Biochemist: The target is 7,8-dihydroneopterin aldolase from Selenomonadaceae.

Target sequence: MAKVRIHNMMFYGFHGVYEYEREQGQKFYVDIEIETKDDRMAETDDVKDGVDPAAIYDIVKDVTENKRFQMLGALSAHIGDKLLAKYPHFRTVTARIRKPSVPISGPIDYVEVETTRVQG

Starting binder sequence: DRDVERAARLSPRRAARAMRELQPKIIRRQRRPDREFEPRLTIFVDSFELLAESGLLGPDTARRMLRYLVKLARRYGLLDDLRRLVRQ

Predicted complex (target, then binder):
Amino acid sequence: MAKVRIHNMMFYGFHGVYEYEREQGQKFYVDIEIETKDDRMAETDDVKDGVDPAAIYDIVKDVTENKRFQMLGALSAHIGDKLLAKYPHFRTVTARIRKPSVPISGPIDYVEVETTRVQG
Amino acid sequence: DRDVERAARLSPRRAARAMRELQPKIIRRQRRPDREFEPRLTIFVDSFELLAESGLLGPDTARRMLRYLVKLARRYGLLDDLRRLVRQ
Repeated sequence: MAKVRIHNMMFYGFHGVYEYEREQGQKFYVDIEIETKDDRMAETDDVKDGVDPAAIYDIVKDVTENKRFQMLGALSAHIGDKLLAKYPHFRTVTARIRKPSVPISGPIDYVEVETTRVQG
Repeated sequence: DRDVERAARLSPRRAARAMRELQPKIIRRQRRPDREFEPRLTIFVDSFELLAESGLLGPDTARRMLRYLVKLARRYGLLDDLRRLVRQ
């Protein structure tokens, strides 16, 4: 079993409960953590048996920029499900979404939502 | 206003400058004060400028952001200003 983490990918997306958020858009930051079923990549030295960060980035980019969700938990879960569907050797995918421009009346840095999806 | 959107996509930096120039005019033309509108507009303009300067502005994102700008310009009577600014 191996863990691979990709941190702080920035995308401009159109997600949120309020219509102005889905119309105007905003920045989102995404972390991905992947746990593989085994560490076969350590024996084969083959990218098919491991995690290709560029391929993961492209999938996360496509979902985050081109889909529209009201709830960030739905966005997070959708990313996880997409990755699990494409890579049968992934056991779990955790996606964390940070939203820095929140409609909250007090000072905060961001709201973060995280889901973990499990193969199978 | 497909022509405006097309011209702006060919020159994202020019579109960013146009947004920056229109921003204070849009704010001044609000009929009802909305304390949250001005910060949201600032975030929008700053974000477009960042994406344009960094080369991270994909065509679909650009189209959606420019469509919103056109909507604002039309709402506040600034569409002719926008057309002129994008062509400079």

Structural biologist: The structures and every shift in binding are computational predictions, and none has been checked by experiment.

Biochemist: What happens with F44V and L51D together in the binder?

Structural biologist: Both sit on helix 3, where F44 rests against the target's Q24 and L51 against its Y12. Predicted affinity falls sharply, so the starting sequence remains the working design. The mutant cannot be placed reliably on the target. A smaller side chain at 44 and a charge beside an aromatic ring could each hurt, but the pair doesn't separate them.

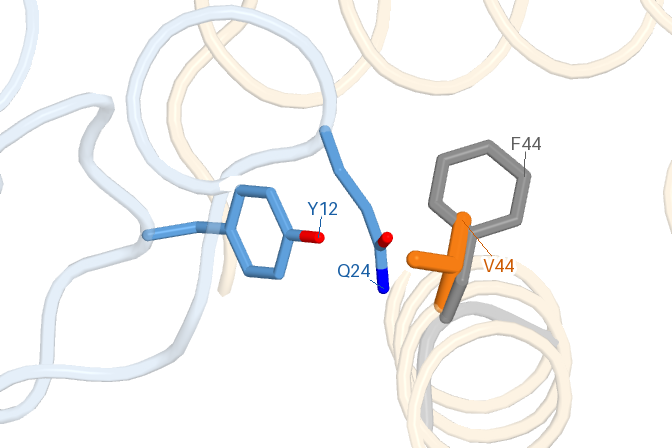
F44V laid onto the earlier design's pose near target Y12 and Q24, with the old side chain gray, the new one orange and target residues blue. Throughout, dashed lines are the polar contacts of just the one model drawn; the discussion ignores those that don't recur across predictions.

Biochemist: What about G58S with D60N?

Structural biologist: G58, in a binder loop, has no consistent partner, and D60 on helix 4 only grazes the target's N66. The pair is computed to be favorable and enters the working design. S58 now hydrogen bonds to target E65, and N60 to target N66. Neutral polar groups seem to suit this helix, and removing a negative charge near E65 may help, though neither mutation can be credited alone.

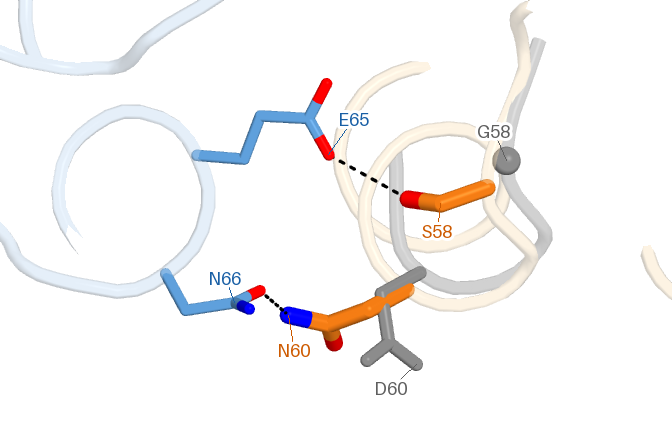
D60N and G58S with target E65 and N66.

Biochemist: How does M65W fare?

Structural biologist: M65, on binder helix 4, lies against the target's Y12. Tryptophan brings a large predicted loss, and methionine stays. No trustworthy pose emerges, so I can only infer that the bulky, rigid ring doesn't fit where a flexible chain does.

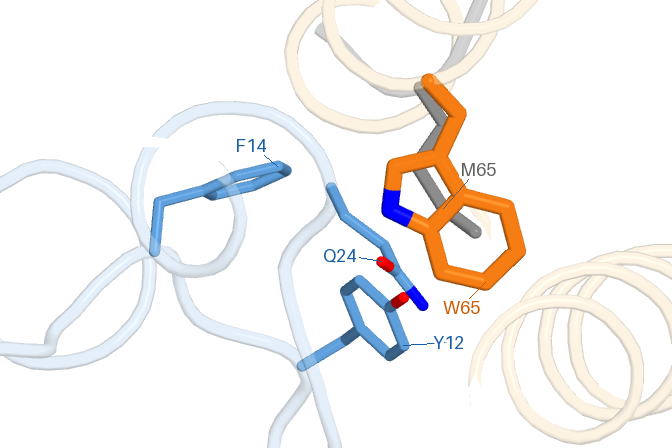
M65W with target Y12, F14 and Q24.

Biochemist: And M65F?

Structural biologist: It replaces the same methionine against target Y12, and predicted binding is again much weaker, so it is dropped. Phenylalanine reaches target Y12 and F14, while binder R64 gains contact with target N66 and binder Y68 hydrogen bonds to target Q24. However, binder T61 leaves Y12, and binder R40 loses its backbone hydrogen bond to Q24. The ring may make room for itself by shifting the surrounding interface.

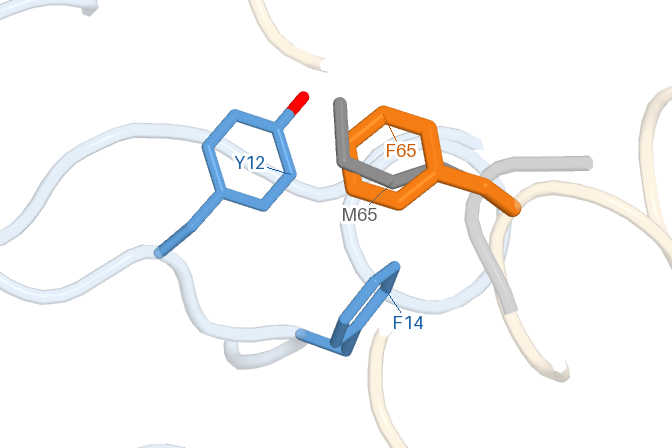
M65F with target Y12 and F14.

Biochemist: What does T61K do?

Structural biologist: T61, also on helix 4, touches the target's Y12. The mutation is computed to be strongly unfavorable and isn't kept. There is no dependable pose to inspect, but a long, charged side chain is probably hard to bury beside that aromatic ring.

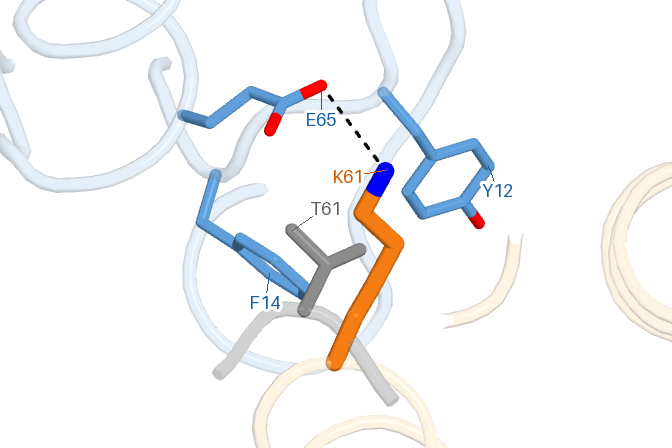
T61K with target Y12, F14 and E65.

Biochemist: How about R40S?

Structural biologist: R40 on helix 3 lies along the target's Y20, and its backbone hydrogen bonds to target Q24. Predicted affinity falls, so arginine remains. Serine still hydrogen bonds to Q24, and binder Y68 gains a bond there too, but the Y20 contact disappears, as does a bond from binder R64 to the backbone of target E65. Serine is probably too short to cover the tyrosine.

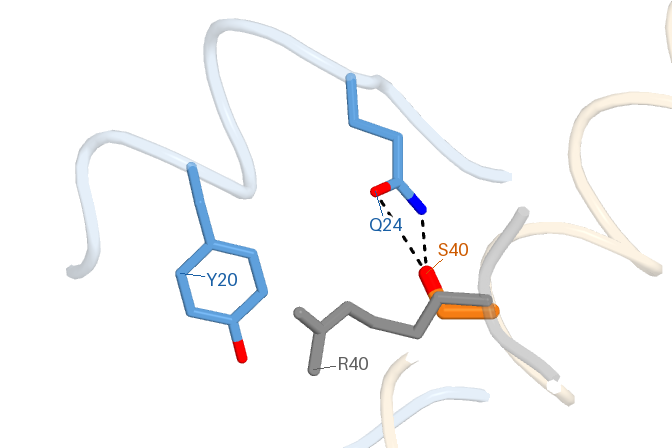
R40S with target Y20 and Q24.

Biochemist: What happens with T61V?

Structural biologist: This replaces the threonine touching target Y12. It gives a predicted gain and is carried forward. Valine nestles against target Y12, F14 and E65. Binder N60 takes over from R64 in bonding to the E65 backbone, and R64 now touches target R68. Valine keeps threonine's shape but trades its hydroxyl for a methyl, which likely suits the aromatic surroundings.

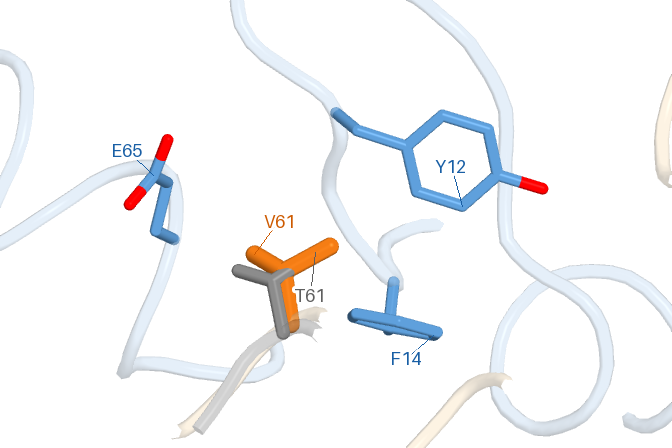
T61V with target Y12, F14 and E65.

Biochemist: And Y68F?

Structural biologist: Y68 on binder helix 4 leans on the target's E23 and Q24. Predicted binding is essentially unchanged, and the working design keeps tyrosine. Phenylalanine touches the same residues, suggesting that the ring does the work and the hydroxyl adds little.

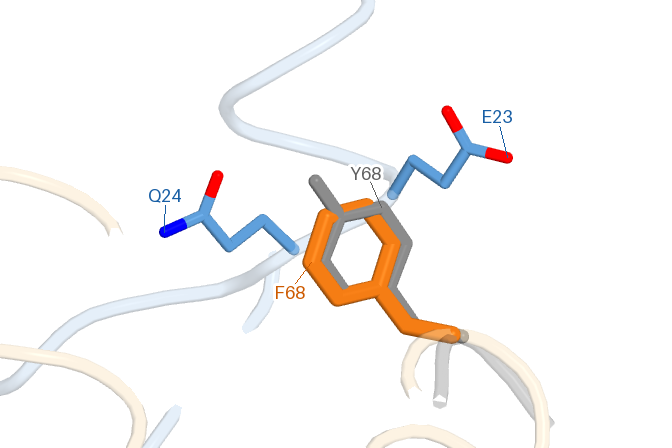
Y68F with target E23 and Q24.

Biochemist: What does I43E do?

Structural biologist: I43 on helix 3 just brushes the target's S101. Predicted affinity rises, and glutamate joins the working design. It forms a salt bridge with K27 on a target strand. The likely benefit is that a little-used hydrophobic side chain becomes a partner for a nearby positive charge.

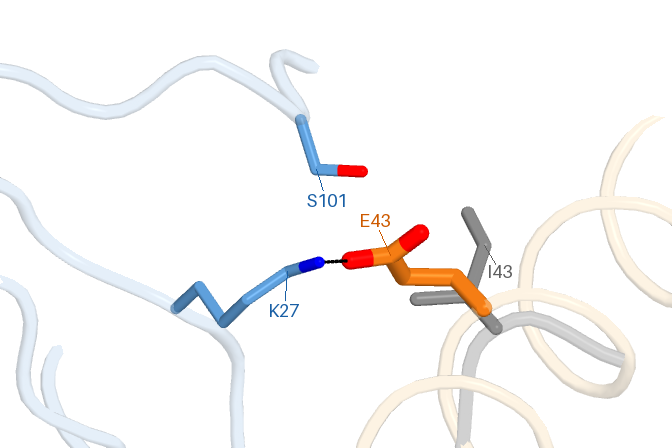
I43E with target K27 and S101.

Biochemist: How does S58R fare?

Structural biologist: The binder's S58 hydrogen bonds to target E65. With arginine, predicted binding is weaker, so serine stays. R58 makes salt bridges with target D62 and E65, but it also presses against the positively charged target K61, and binder N60 loses its bond to the E65 backbone. Repulsion and the cost of ordering a long side chain may outweigh the new bridges.

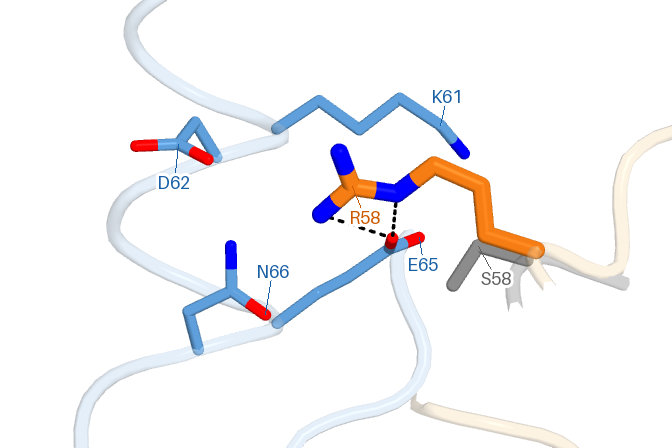
S58R with target K61, D62, E65 and N66.

Biochemist: What about L51Q with V61M?

Structural biologist: Binder L51 contacts target Y12, and V61 contacts target Y12, F14 and E65. The mutant shows a large predicted loss and is set aside. M61 keeps valine's partners, but Q51 hardly reaches Y12. Binder E43, F44 and S58 lose their contacts with target K27, Q24 and E65, respectively, although binder R40 now rests against Q24. Added polarity at 51, added length at 61 or both could be unseating the helices.

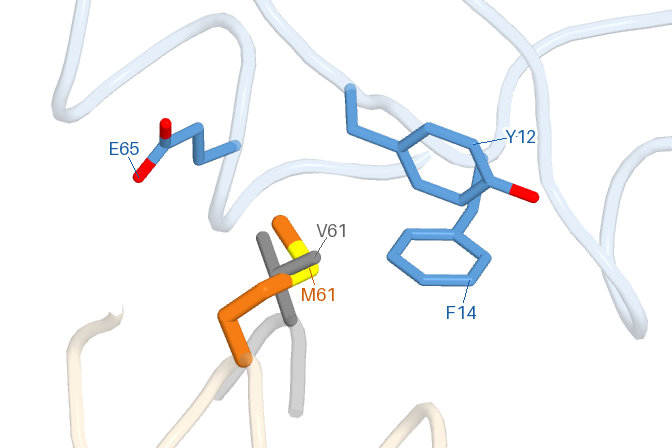
V61M with target Y12, F14 and E65.

Biochemist: What happens with M65L?

Structural biologist: We're back at the methionine on target Y12. Predicted affinity falls steeply, and M65 is retained. Leucine still touches Y12, so the contacts don't explain the result. Taken with tryptophan and phenylalanine, it suggests that this spot needs methionine's slender, flexible shape as well as its hydrophobicity.

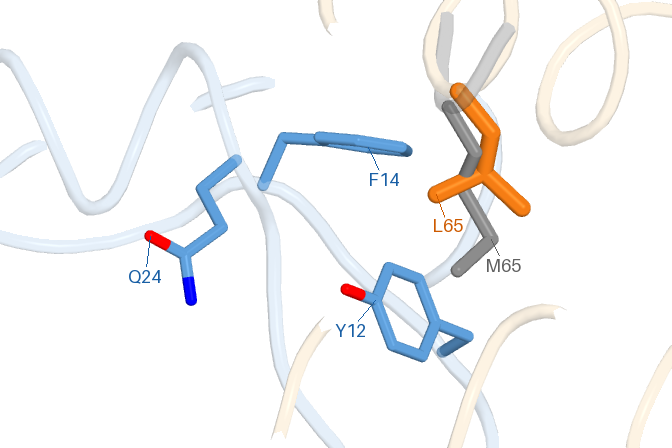
M65L with target Y12, F14 and Q24.

Biochemist: And P39R together with L50E?

Structural biologist: Both are on helix 3, where P39 makes no lasting contact and L50 skims the target's M10 and K27. Predicted binding is stronger, and both mutations go into the working design. E50 takes over the salt bridge to K27, while binder E43 switches to a hydrogen bond with target S101. R39 only grazes target S101 and V102. Meanwhile, binder N60 loses its bond to the target E65 backbone, and binder R64 no longer rests on target R68. The new arrangement around K27 plausibly explains the gain, but neither mutation is tested alone.

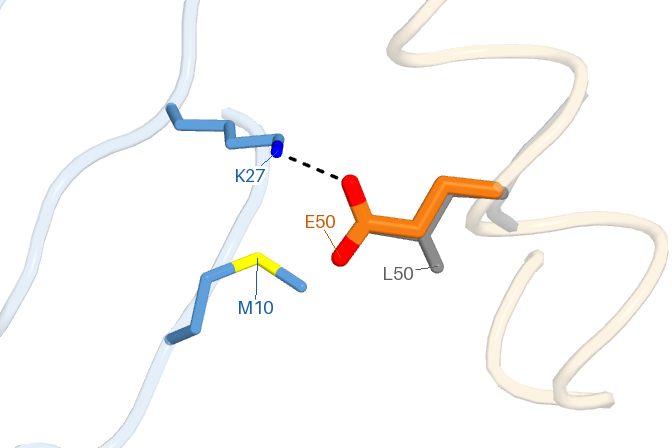
L50E with target M10 and K27.

Biochemist: How about F44V paired with S47M?

Structural biologist: On helix 3, F44 meets the target's Q24 and S47 its Y12. This combination is computed to be unfavorable, so neither is adopted. M47 spreads over target M10, Y12 and K27, but V44 scarcely reaches Y12 or Q24. Binder R40 trades its backbone bond to Q24 for packing, and binder E43 loses its bond to target S101. Both mutants containing F44V lose predicted affinity, hinting that the ring matters, but each carries another mutation.

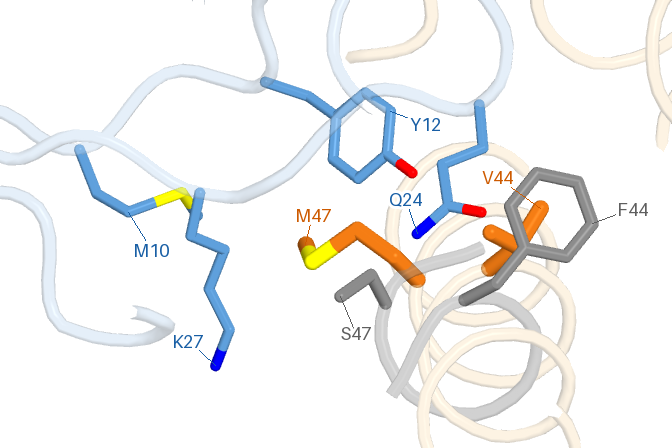
S47M and F44V with target M10, Y12, Q24 and K27.

Biochemist: What does R40L do?

Structural biologist: Binder R40 covers target Y20 and bonds through its backbone to target Q24. Predicted affinity holds about level, and arginine stays. Leucine preserves both interactions. Set beside serine, this suggests that the position needs enough hydrocarbon to reach Y20, while the charge is dispensable.

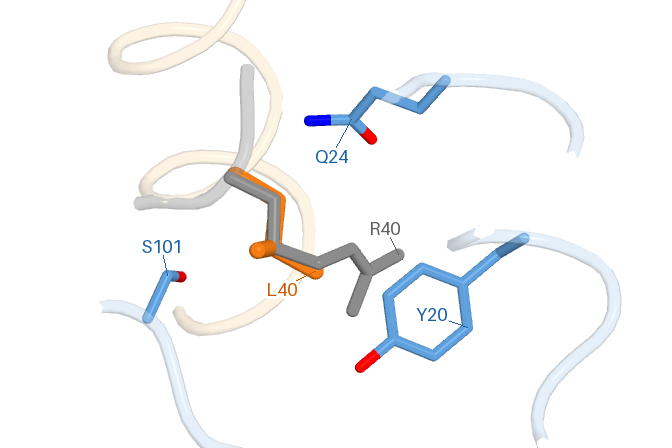
R40L with target Y20, Q24 and S101.

Biochemist: How does N60S fare?

Structural biologist: Binder N60 hydrogen bonds to target N66. There is no appreciable predicted change, so asparagine remains. Serine makes the same bond, while binder M65 gains contact with target F14 and binder Y68 loses a hydrogen bond to target Q24. Either small, neutral polar residue seems to serve.

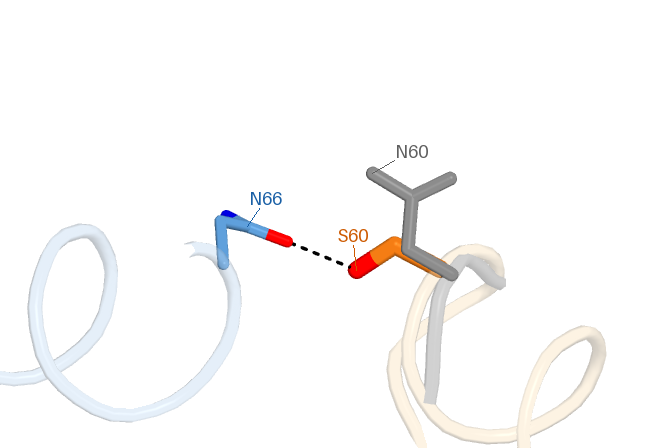
N60S with target N66.

Biochemist: And R39Q?

Structural biologist: Binder R39 lightly brushes the target's loop at S101 and V102. The mutation is computed to be roughly neutral and isn't taken up. Glutamine finds no regular partner, so arginine's charge and glancing contacts probably matter little. That points toward L50E in the earlier pair, although removing proline could also have helped.

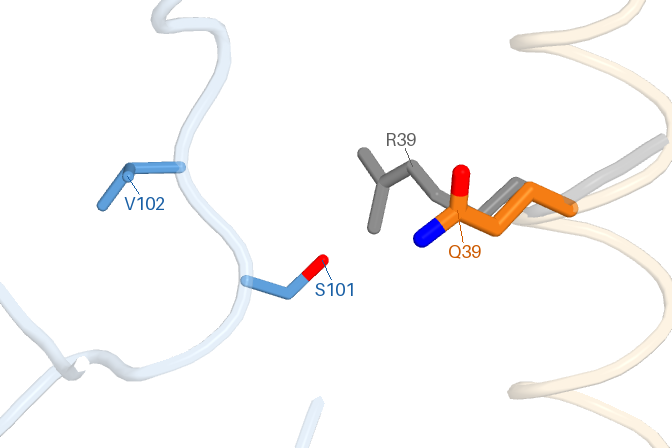
R39Q with target S101 and V102.

Biochemist: Which design comes out best overall?

Structural biologist: The working design carrying P39R, I43E, L50E, G58S, D60N and T61V. Its predicted binding is much stronger than the starting binder's, and its interface is modelled with confidence.

Final sequence: DRDVERAARLSPRRAARAMRELQPKIIRRQRRPDREFERRLTEFVDSFEELAESGLLSPNVARRMLRYLVKLARRYGLLDDLRRLVRQ

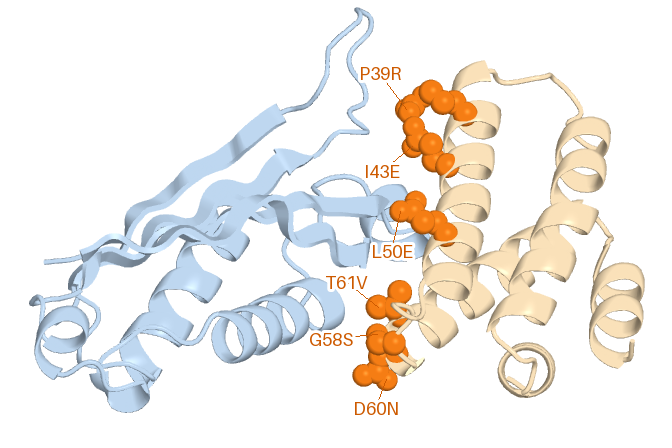
The whole final complex, with the target pale blue, the binder pale orange and side chains that differ from the start as orange spheres.

Biochemist: So what does this target want from a binder?

Structural biologist: The predictions favor a closely fitted, mostly hydrophobic surface over target Y12 and F14, built around methionine at binder position 65 and valine at 61. Binder L51 and S47 also sit against Y12, and F44 against target Q24, though the case for keeping those rests on paired mutations. On the target helix bearing Y20, E23 and Q24, the predictions favor a side chain with reach at binder position 40, such as arginine or leucine, and accept tyrosine or phenylalanine at 68. Binder K71 forms a salt bridge with E23, but no mutant tests it.

Around that core, they favor glutamates at binder positions 43 and 50, facing target S101 and K27, and small, neutral hydrogen bonding residues at 58 and 60, facing target E65 and N66. They argue against aromatic residues or leucine at binder position 65, lysine at 61, serine at 40, arginine at 58 and, less certainly, polar residues at 51 or valine at 44.